# Shaping a nanobody against a putative restriction endonuclease-like protein

A tryptophan on a β-strand is the most distinctive residue at this site on the target, a putative restriction endonuclease-like protein from bacteria. The strands and helices around it offer a mix of charged, polar and nonpolar side chains.

Target sequence: MALLDKAKKLRKNSTCMETKIWHSLRSRRFQGFKFRRQCPLENYIVDFVCIEKKIIIEIDGGQHNDFGQQEYDNKRTDYLNHLGYEVLRFWNDEVQQQFDLVMDVIYRCLIKDV

Starting nanobody (VHH): EVQLVESGGGLVQPGGSLRLSCAASGRTISNYAMAWYRQAPGKGRELVAGILRDGSTDYADSVKGRFTISRDNAKNTLYLQMNSLRPEDTAVYYCAAGVSASSSFEPLREPFMLYWGQGTLVTVSS

Predicted structure:
């Protein structure tokens, strides 16, 4: 399956918490920064990315252990870090229960001096 | 959800050593920026030491060279080795977990800590 086709399917099937984050980020709503969602980036698809600031945001559902994905996730994160991206990872319950804190962390990473 | 439980506190004489442990459950600590904070009586909570997801560490100036933060991902446990203890190290020590950023210690700041332990008391006294 081509990465673009897979990205289209993932955008269709976004979780409730991914949707909540996206509503705050889309169309430059978050301090004017442009985010893309379910974006192919090199060999991986990322949940959200601001390419200008090299910030990636990942929302995890807590079900990755069912698929044995921990080593894959580590390799993926290491690769993205080597490309200069910062990867911020949040779980669904963190987004639900502490949304303002999550957005504050994202904001501070976007405005930090790079 | 992450639960953090500290242990290893106690009474120790000046110049002594203690090793604090923070057992985590619910999720692996390898996904978080991890920190030790402390709060002396009548004072605010302060960062003691932090370790980022990539293993990078930062220490408060007052503990540099005496304290060492480390983690054991297999045991899902964070540690603080405290050597050359002084009376001013007397405090309740808290384990905390926040968002990891590979090139920034910003997630170690107190407002960005998502999970906190209950604390373990360290008393350094003659």
């Amino acid at each position: 399956m081509a990465l673009l086709d897979k990205a289209k399917k993932l955008r269709k099937n976004s979780t409730c918490m991914e949707t909540k984050i996206w509503h705050s980020l889309r169309s430059r709503r978050f301090q004017g920064f442009k985010f893309r969602r379910q974006c192919p980036l090199e060999n991986y698809i990322v949940d959200f990315v601001c390419i200008e600031k090299k910030i990636i945001i990942e929302i995890d559902g807590g079900q990755h252990n069912d698929f044995g994905q921990q080593e894959y996730d580590n390799k993926r994160t290491d690769y993205l870090n080597h490309l200069g991206y910062e990867v911020l990872r949040f779980w669904n319950d963190e987004v639900q229960q502490q949304f303002d804190l999550v957005m504050d962390v994202i904001y501070r990473c976007l405005i930090k001096d790079v | 959800e992450v639960q953090l439980v500290e242990s290893g506190g106690g009474l120790v004489q000046p110049g002594g050593s203690l090793r604090l442990s923070c057992a985590a459950s619910g999720r692996t600590i390898s996904n978080y920026a991890m920190a030790w904070y402390r709060q002396a009586p009548g004072k605010g909570r302060e960062l003691v030491a932090g370790i980022l997801r990539d293993g990078s560490t930062d220490y408060a100036d007052s503990v540099k060279g005496r304290f060492t933060i480390s983690r054991d991902n297999a045991k899902n446990t964070l540690y603080l080795q405290m050597n050359s203890l002084r009376p001013e190290d007397t405090a309740v020590y808290y384990c905390a977990a926040g968002v990891s950023a590979s090139s920034s210690f910003e997630p170690l700041r107190e407002p960005f800590m998502l999970y906190w332990g209950q604390g373990t008391l360290v008393t350094v006294s003659s």

All structures and outcomes here are computed predictions, and none has been checked by experiment. Residues are numbered sequentially along each chain, without an antibody numbering scheme. Every swap is in the binder, and each mutant is made from and compared with the incumbent, the best design so far.

## 1. Y32F

Problem: What happens when Y32F removes a hydroxyl from CDR1?

Solution: The swap is expected to hurt badly. Y32 hydrogen-bonds to target W91 and E94, whereas the mutant cannot be placed reliably on the target. Since phenylalanine keeps the ring, the hydroxyl is probably what matters. The start remains the incumbent.

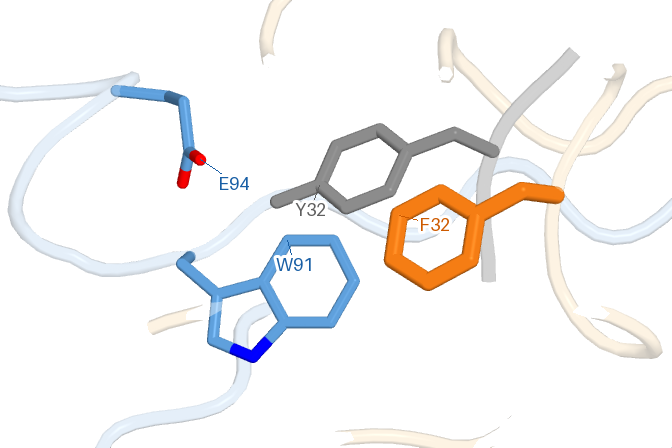
Y32F beside target W91 and E94, with the old side chain gray, the new one orange and target residues blue. In every panel, a dashed line is a polar contact in that particular model; the description keeps to bonds found in a majority of the models.

## 2. R53G

Problem: How does the design fare when R53G removes a CDR2 side chain?

Solution: Little change is expected, and the incumbent stays. R53 rests against target T77, while glycine makes no lasting contact. Binder F112 also loses touch with target D104. Neither contact seems essential in this design.

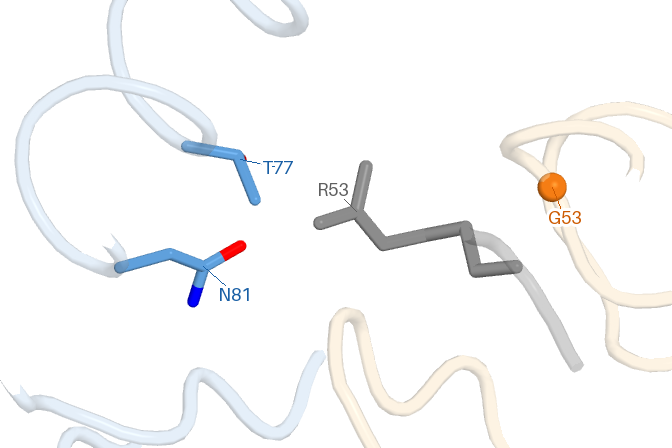
R53G with target T77 and N81.

## 3. R53E and S104Q

Problem: What comes of pairing R53E in CDR2 with S104Q in CDR3?

Solution: Together they are expected to hurt, and both are dropped. In the incumbent, R53 meets target T77 and S104 grazes target E86 and K112. The mutant's placement is uncertain. Since removing the arginine is tolerated, the new negative charge or the longer glutamine may be responsible, but their effects cannot be separated.

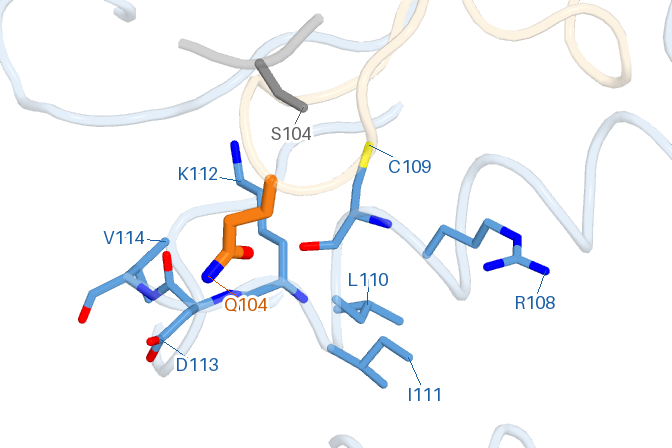
S104Q, laid onto the earlier design's pose, beside target R108 through V114.

## 4. Y115G

Problem: What does Y115G do at the end of CDR3?

Solution: It is expected to hurt, so tyrosine stays. Y115 lies against target E94 and hydrogen-bonds to it, and the mutant has no dependable pose. Losing the side chain is a plausible cause, although glycine may also loosen the loop.

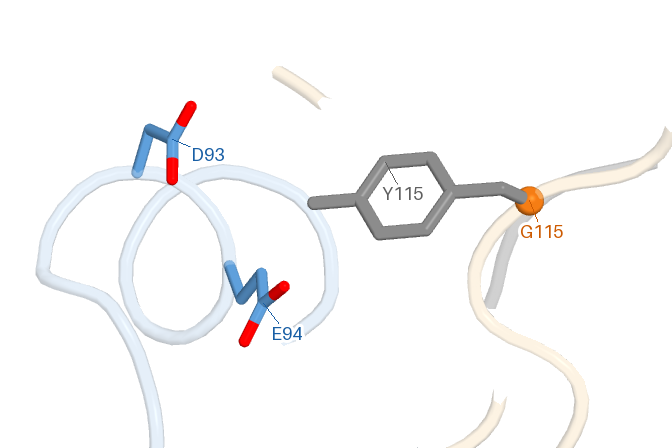
Y115G with target D93 and E94.

## 5. L114S

Problem: How does CDR3 respond to the small, polar side chain of L114S?

Solution: This swap is expected to hurt and is set aside. Binder L114 nestles against target E94 and L101, with a backbone hydrogen bond to target Q98. How the mutant sits is unclear, but serine probably covers too little of this partly nonpolar surface.

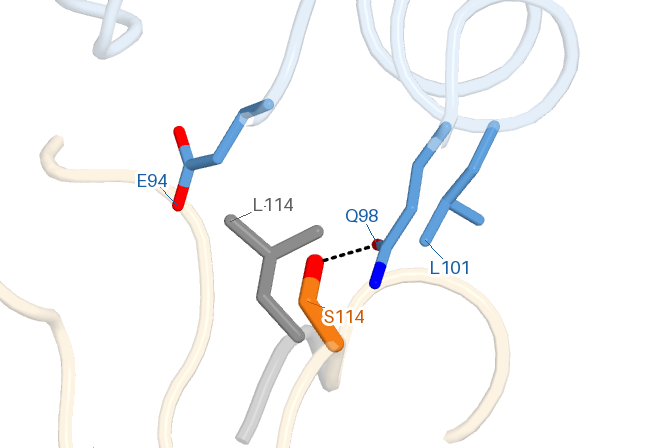
L114S with target E94, Q98 and L101.

## 6. R27I

Problem: What follows when R27I trades a charge for a branched hydrocarbon in CDR1?

Solution: The trade is expected to hurt severely, and arginine is retained. R27 leans on target W91 and forms salt bridges with target D93 and E94. With isoleucine, no convincing pose emerges. This acidic patch seems to call for a long, positive side chain.

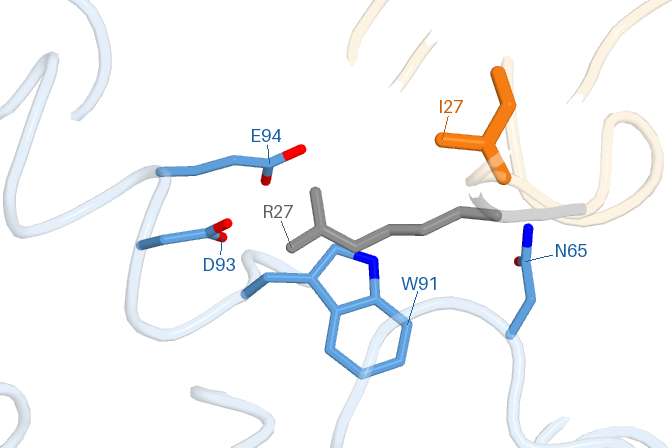
R27I with target N65, W91, D93 and E94.

## 7. S103T

Problem: What is the effect of adding a methyl group to CDR3 with S103T?

Solution: It is expected to help, and this mutant becomes the incumbent. Threonine keeps serine's backbone and side-chain hydrogen bonds to target E86 and also presses against that residue. Extra packing with no loss of polar bonds may explain the gain. Elsewhere, binder E1 gains a backbone hydrogen bond to target D93, and binder F112 exchanges contact with target D104 for C109.

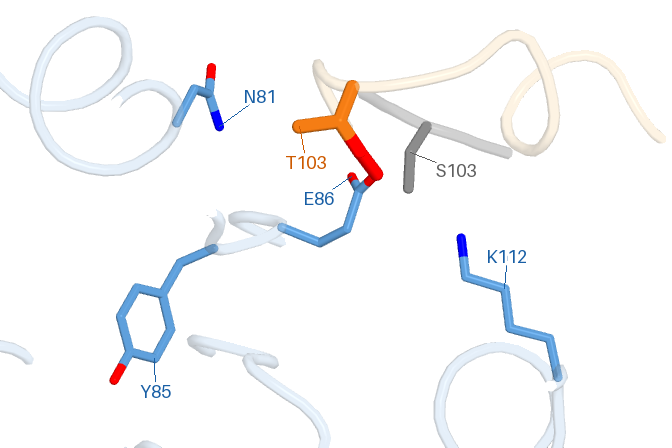
S103T with target N81, Y85, E86 and K112.

## 8. Y32F and S102H

Problem: How does Y32F in CDR1 fare alongside S102H in CDR3?

Solution: The pair is expected to hurt greatly and is discarded. In the incumbent, Y32 touches target W91 and hydrogen-bonds to target E94, while S102 bonds to target N81 and, through the backbone, E86. The mutant cannot be positioned with confidence. Y32F alone is very damaging in the starting design, so this says little about histidine.

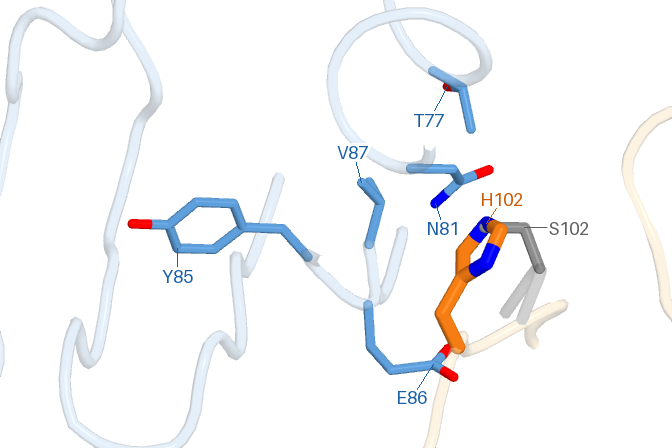
S102H, laid onto the earlier design's pose, with target T77, N81, Y85, E86 and V87.

## 9. Y115N

Problem: What changes when Y115N puts an amide in place of a CDR3 ring?

Solution: Asparagine is expected to hurt, leaving the incumbent in place. It still hydrogen-bonds to target E94 but lacks tyrosine's packing there. Binder N31, Y32 and V99 also lose contacts with target W91, E94 and L88, respectively. Taken with Y115G, this suggests that the ring matters beyond its hydrogen bond.

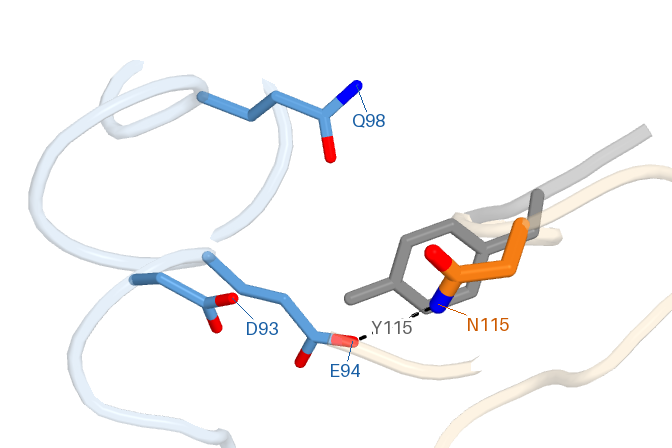
Y115N with target D93, E94 and Q98.

## 10. E106D

Problem: What if E106D shortens an acidic side chain in CDR3?

Solution: Shortening it is expected to hurt, so glutamate stays. E106 reaches target K112, whereas aspartate finds no stable partner, and binder N31 slips from target W91. The charge is unchanged, which points to reach as the likely difference.

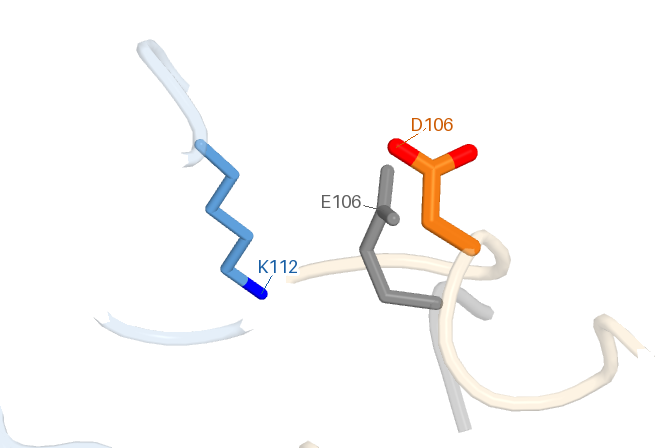
E106D with target K112.

## 11. A33S

Problem: What does the design make of A33S, which adds a hydroxyl in CDR1?

Solution: The swap is expected to help and joins S103T in the incumbent. Neither alanine nor serine holds a target contact here, so the benefit is presumably indirect. Binder S104 gains a backbone hydrogen bond to target E86, binder V99 trades target V105 for R89, and binder F112 returns from target C109 to D104. The contacts do not show why.

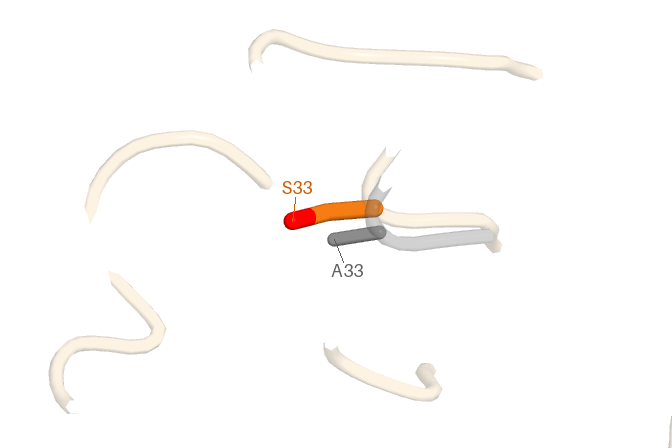
A33S, with no target residue close enough to be drawn.

## 12. S104K

Problem: How does the long, positive side chain of S104K affect CDR3?

Solution: It is expected to hurt a great deal and is not kept. Lysine preserves the backbone hydrogen bond to target E86 but loses serine's bond to target K112. The binder shifts: its V99 leaves target L88 and R89, and its T103 loses a backbone bond to target E86, though its F105 meets target C109. Bulk or repulsion near target K112 could be the cause.

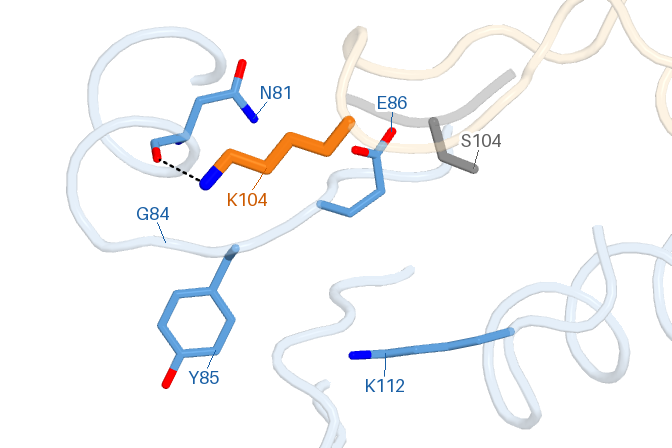
S104K with target N81, G84, Y85, E86 and K112.

## 13. S102T

Problem: What results from the added methyl of S102T in CDR3?

Solution: Here the methyl is expected to hurt, and serine stays. Both residues hydrogen-bond to target N81 and, through the backbone, E86. However, binder S104 loses its backbone bond to target E86, binder L114 parts from target E94, and binder V99 trades target R89 for V105. Branching may nudge the rest of the loop out of place.

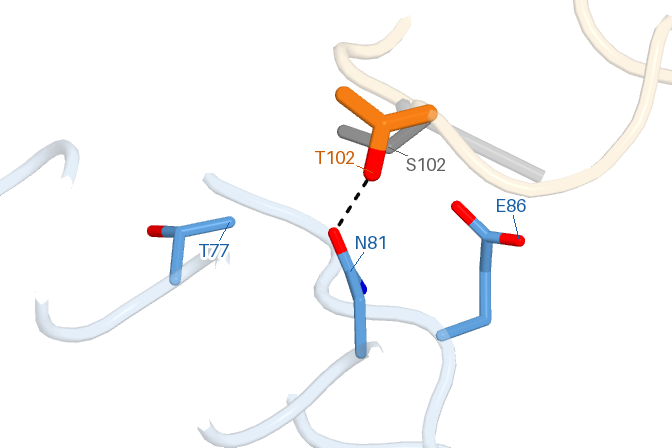
S102T with target T77, N81 and E86.

## 14. L52A and T103S

Problem: What happens when L52A in CDR2 accompanies T103S in CDR3?

Solution: The combination is expected to hurt badly, and the incumbent stands. Binder position 52 has no persistent target contact either way. T103's bonds and packing with target E86 give way to serine's faint contact with target D78. The pose moves, and binder R53 leaves target N74, T77 and D78 to lie near the like-charged R89. Undoing S103T probably contributes, but L52A's share is unknown.

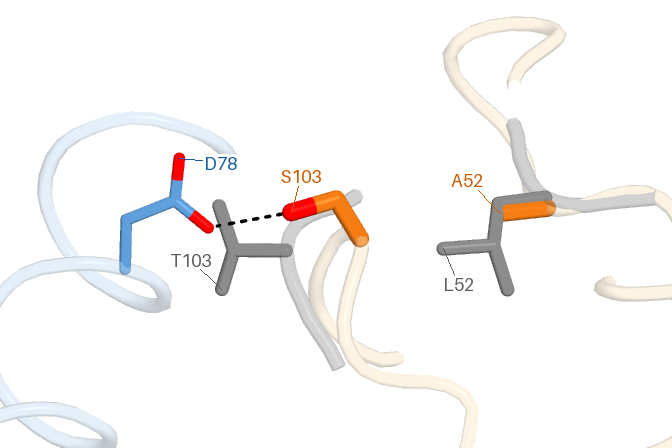
T103S and L52A with target D78, the old binder laid onto the new pose.

## 15. E106Q

Problem: What if E106Q neutralizes a CDR3 acid while keeping its length?

Solution: Neutralizing it is expected to hurt severely, so the swap is dropped. E106 forms a salt bridge with target R108 and lies along target K112, while glutamine only brushes target K112, D113 and V114. Binder V99, F112 and L114 lose some packing too. Together with E106D, this suggests that both charge and length matter.

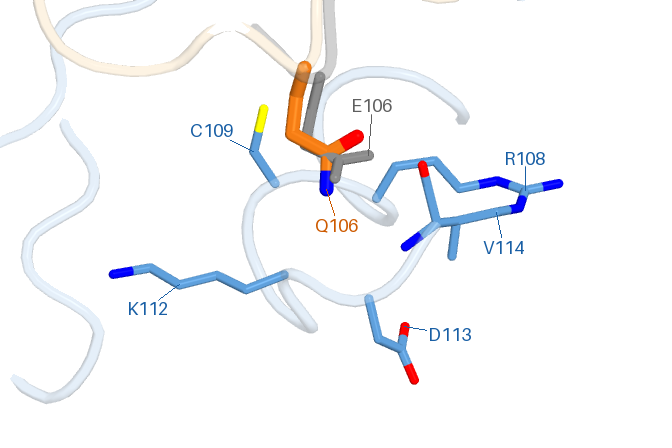
E106Q with target R108, C109, K112, D113 and V114.

## 16. A101G and L114F

Problem: How do A101G and L114F fare together in CDR3?

Solution: They are expected to help, and both enter the incumbent. Glycine, like alanine, only skims target E86, V87 and L88. Binder F114 keeps leucine's contacts and extends its packing to target F90, Q98, V102 and V105. Among other changes, binder N31 takes over from R53 in bonding to target N74, and R53 replaces binder S102 at target N81. Fuller coverage of a nonpolar patch is a plausible reason, consistent with L114S, but neither swap is tested alone.

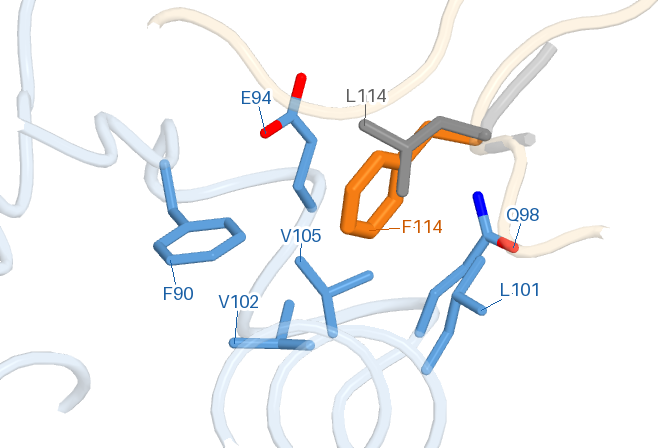
L114F with target F90, E94, Q98, L101, V102 and V105.

## 17. P107L

Problem: What does replacing a CDR3 proline through P107L do?

Solution: The expected effect is about neutral, and proline stays. Leucine keeps the contact with target R108 and adds target V105, while binder S104 settles against target K112. Meanwhile, binder T103, E110 and F112 lose interactions with target K112, R108 and L101, respectively, and binder R109 approaches the like-charged target R108. Gains and losses appear to cancel.

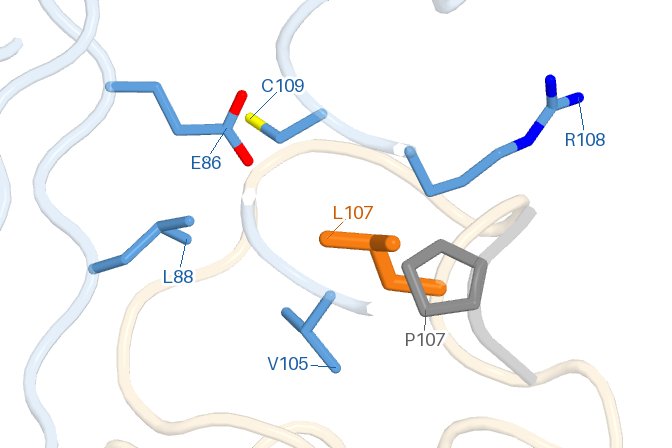
P107L with target E86, L88, V105, R108 and C109.

## What does this target want from a binder?

The best design carries A33S, A101G, S103T and L114F. Together they are expected to help greatly relative to the start, and the interface is predicted with confidence.

Final sequence: EVQLVESGGGLVQPGGSLRLSCAASGRTISNYSMAWYRQAPGKGRELVAGILRDGSTDYADSVKGRFTISRDNAKNTLYLQMNSLRPEDTAVYYCAAGVSGSTSFEPLREPFMFYWGQGTLVTVSS

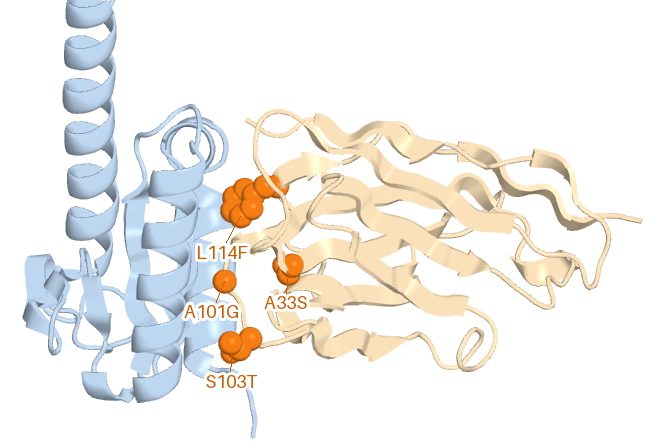
The whole final complex, with the target pale blue, the binder pale orange and the side chains that differ from the start as orange spheres.

Around target W91, D93 and E94, the predictions favor arginine at binder position 27 and tyrosines at 32 and 115, which combine packing with salt bridges or hydrogen bonds. Over target L88, F90, L101 and V105, they favor nonpolar cover from binder V99, F112 and F114, the last tested only alongside G101.

Near target E86, they favor small hydroxyl-bearing residues on the binder: serine at 102, threonine at 103 and serine at 104. Beside target R108 and K112, binder position 106 does best with the reach and charge of glutamate. Binder S33 is preferred despite having no direct partner.

The predictions argue against stripping the charge from binder positions 27 or 106, shortening 106, removing the hydroxyl at 32 or the ring at 115, and placing serine at 114, threonine at 102 or lysine at 104. Even a conservative swap depends on its position: the methyl expected to help at 103 is expected to hurt at 102.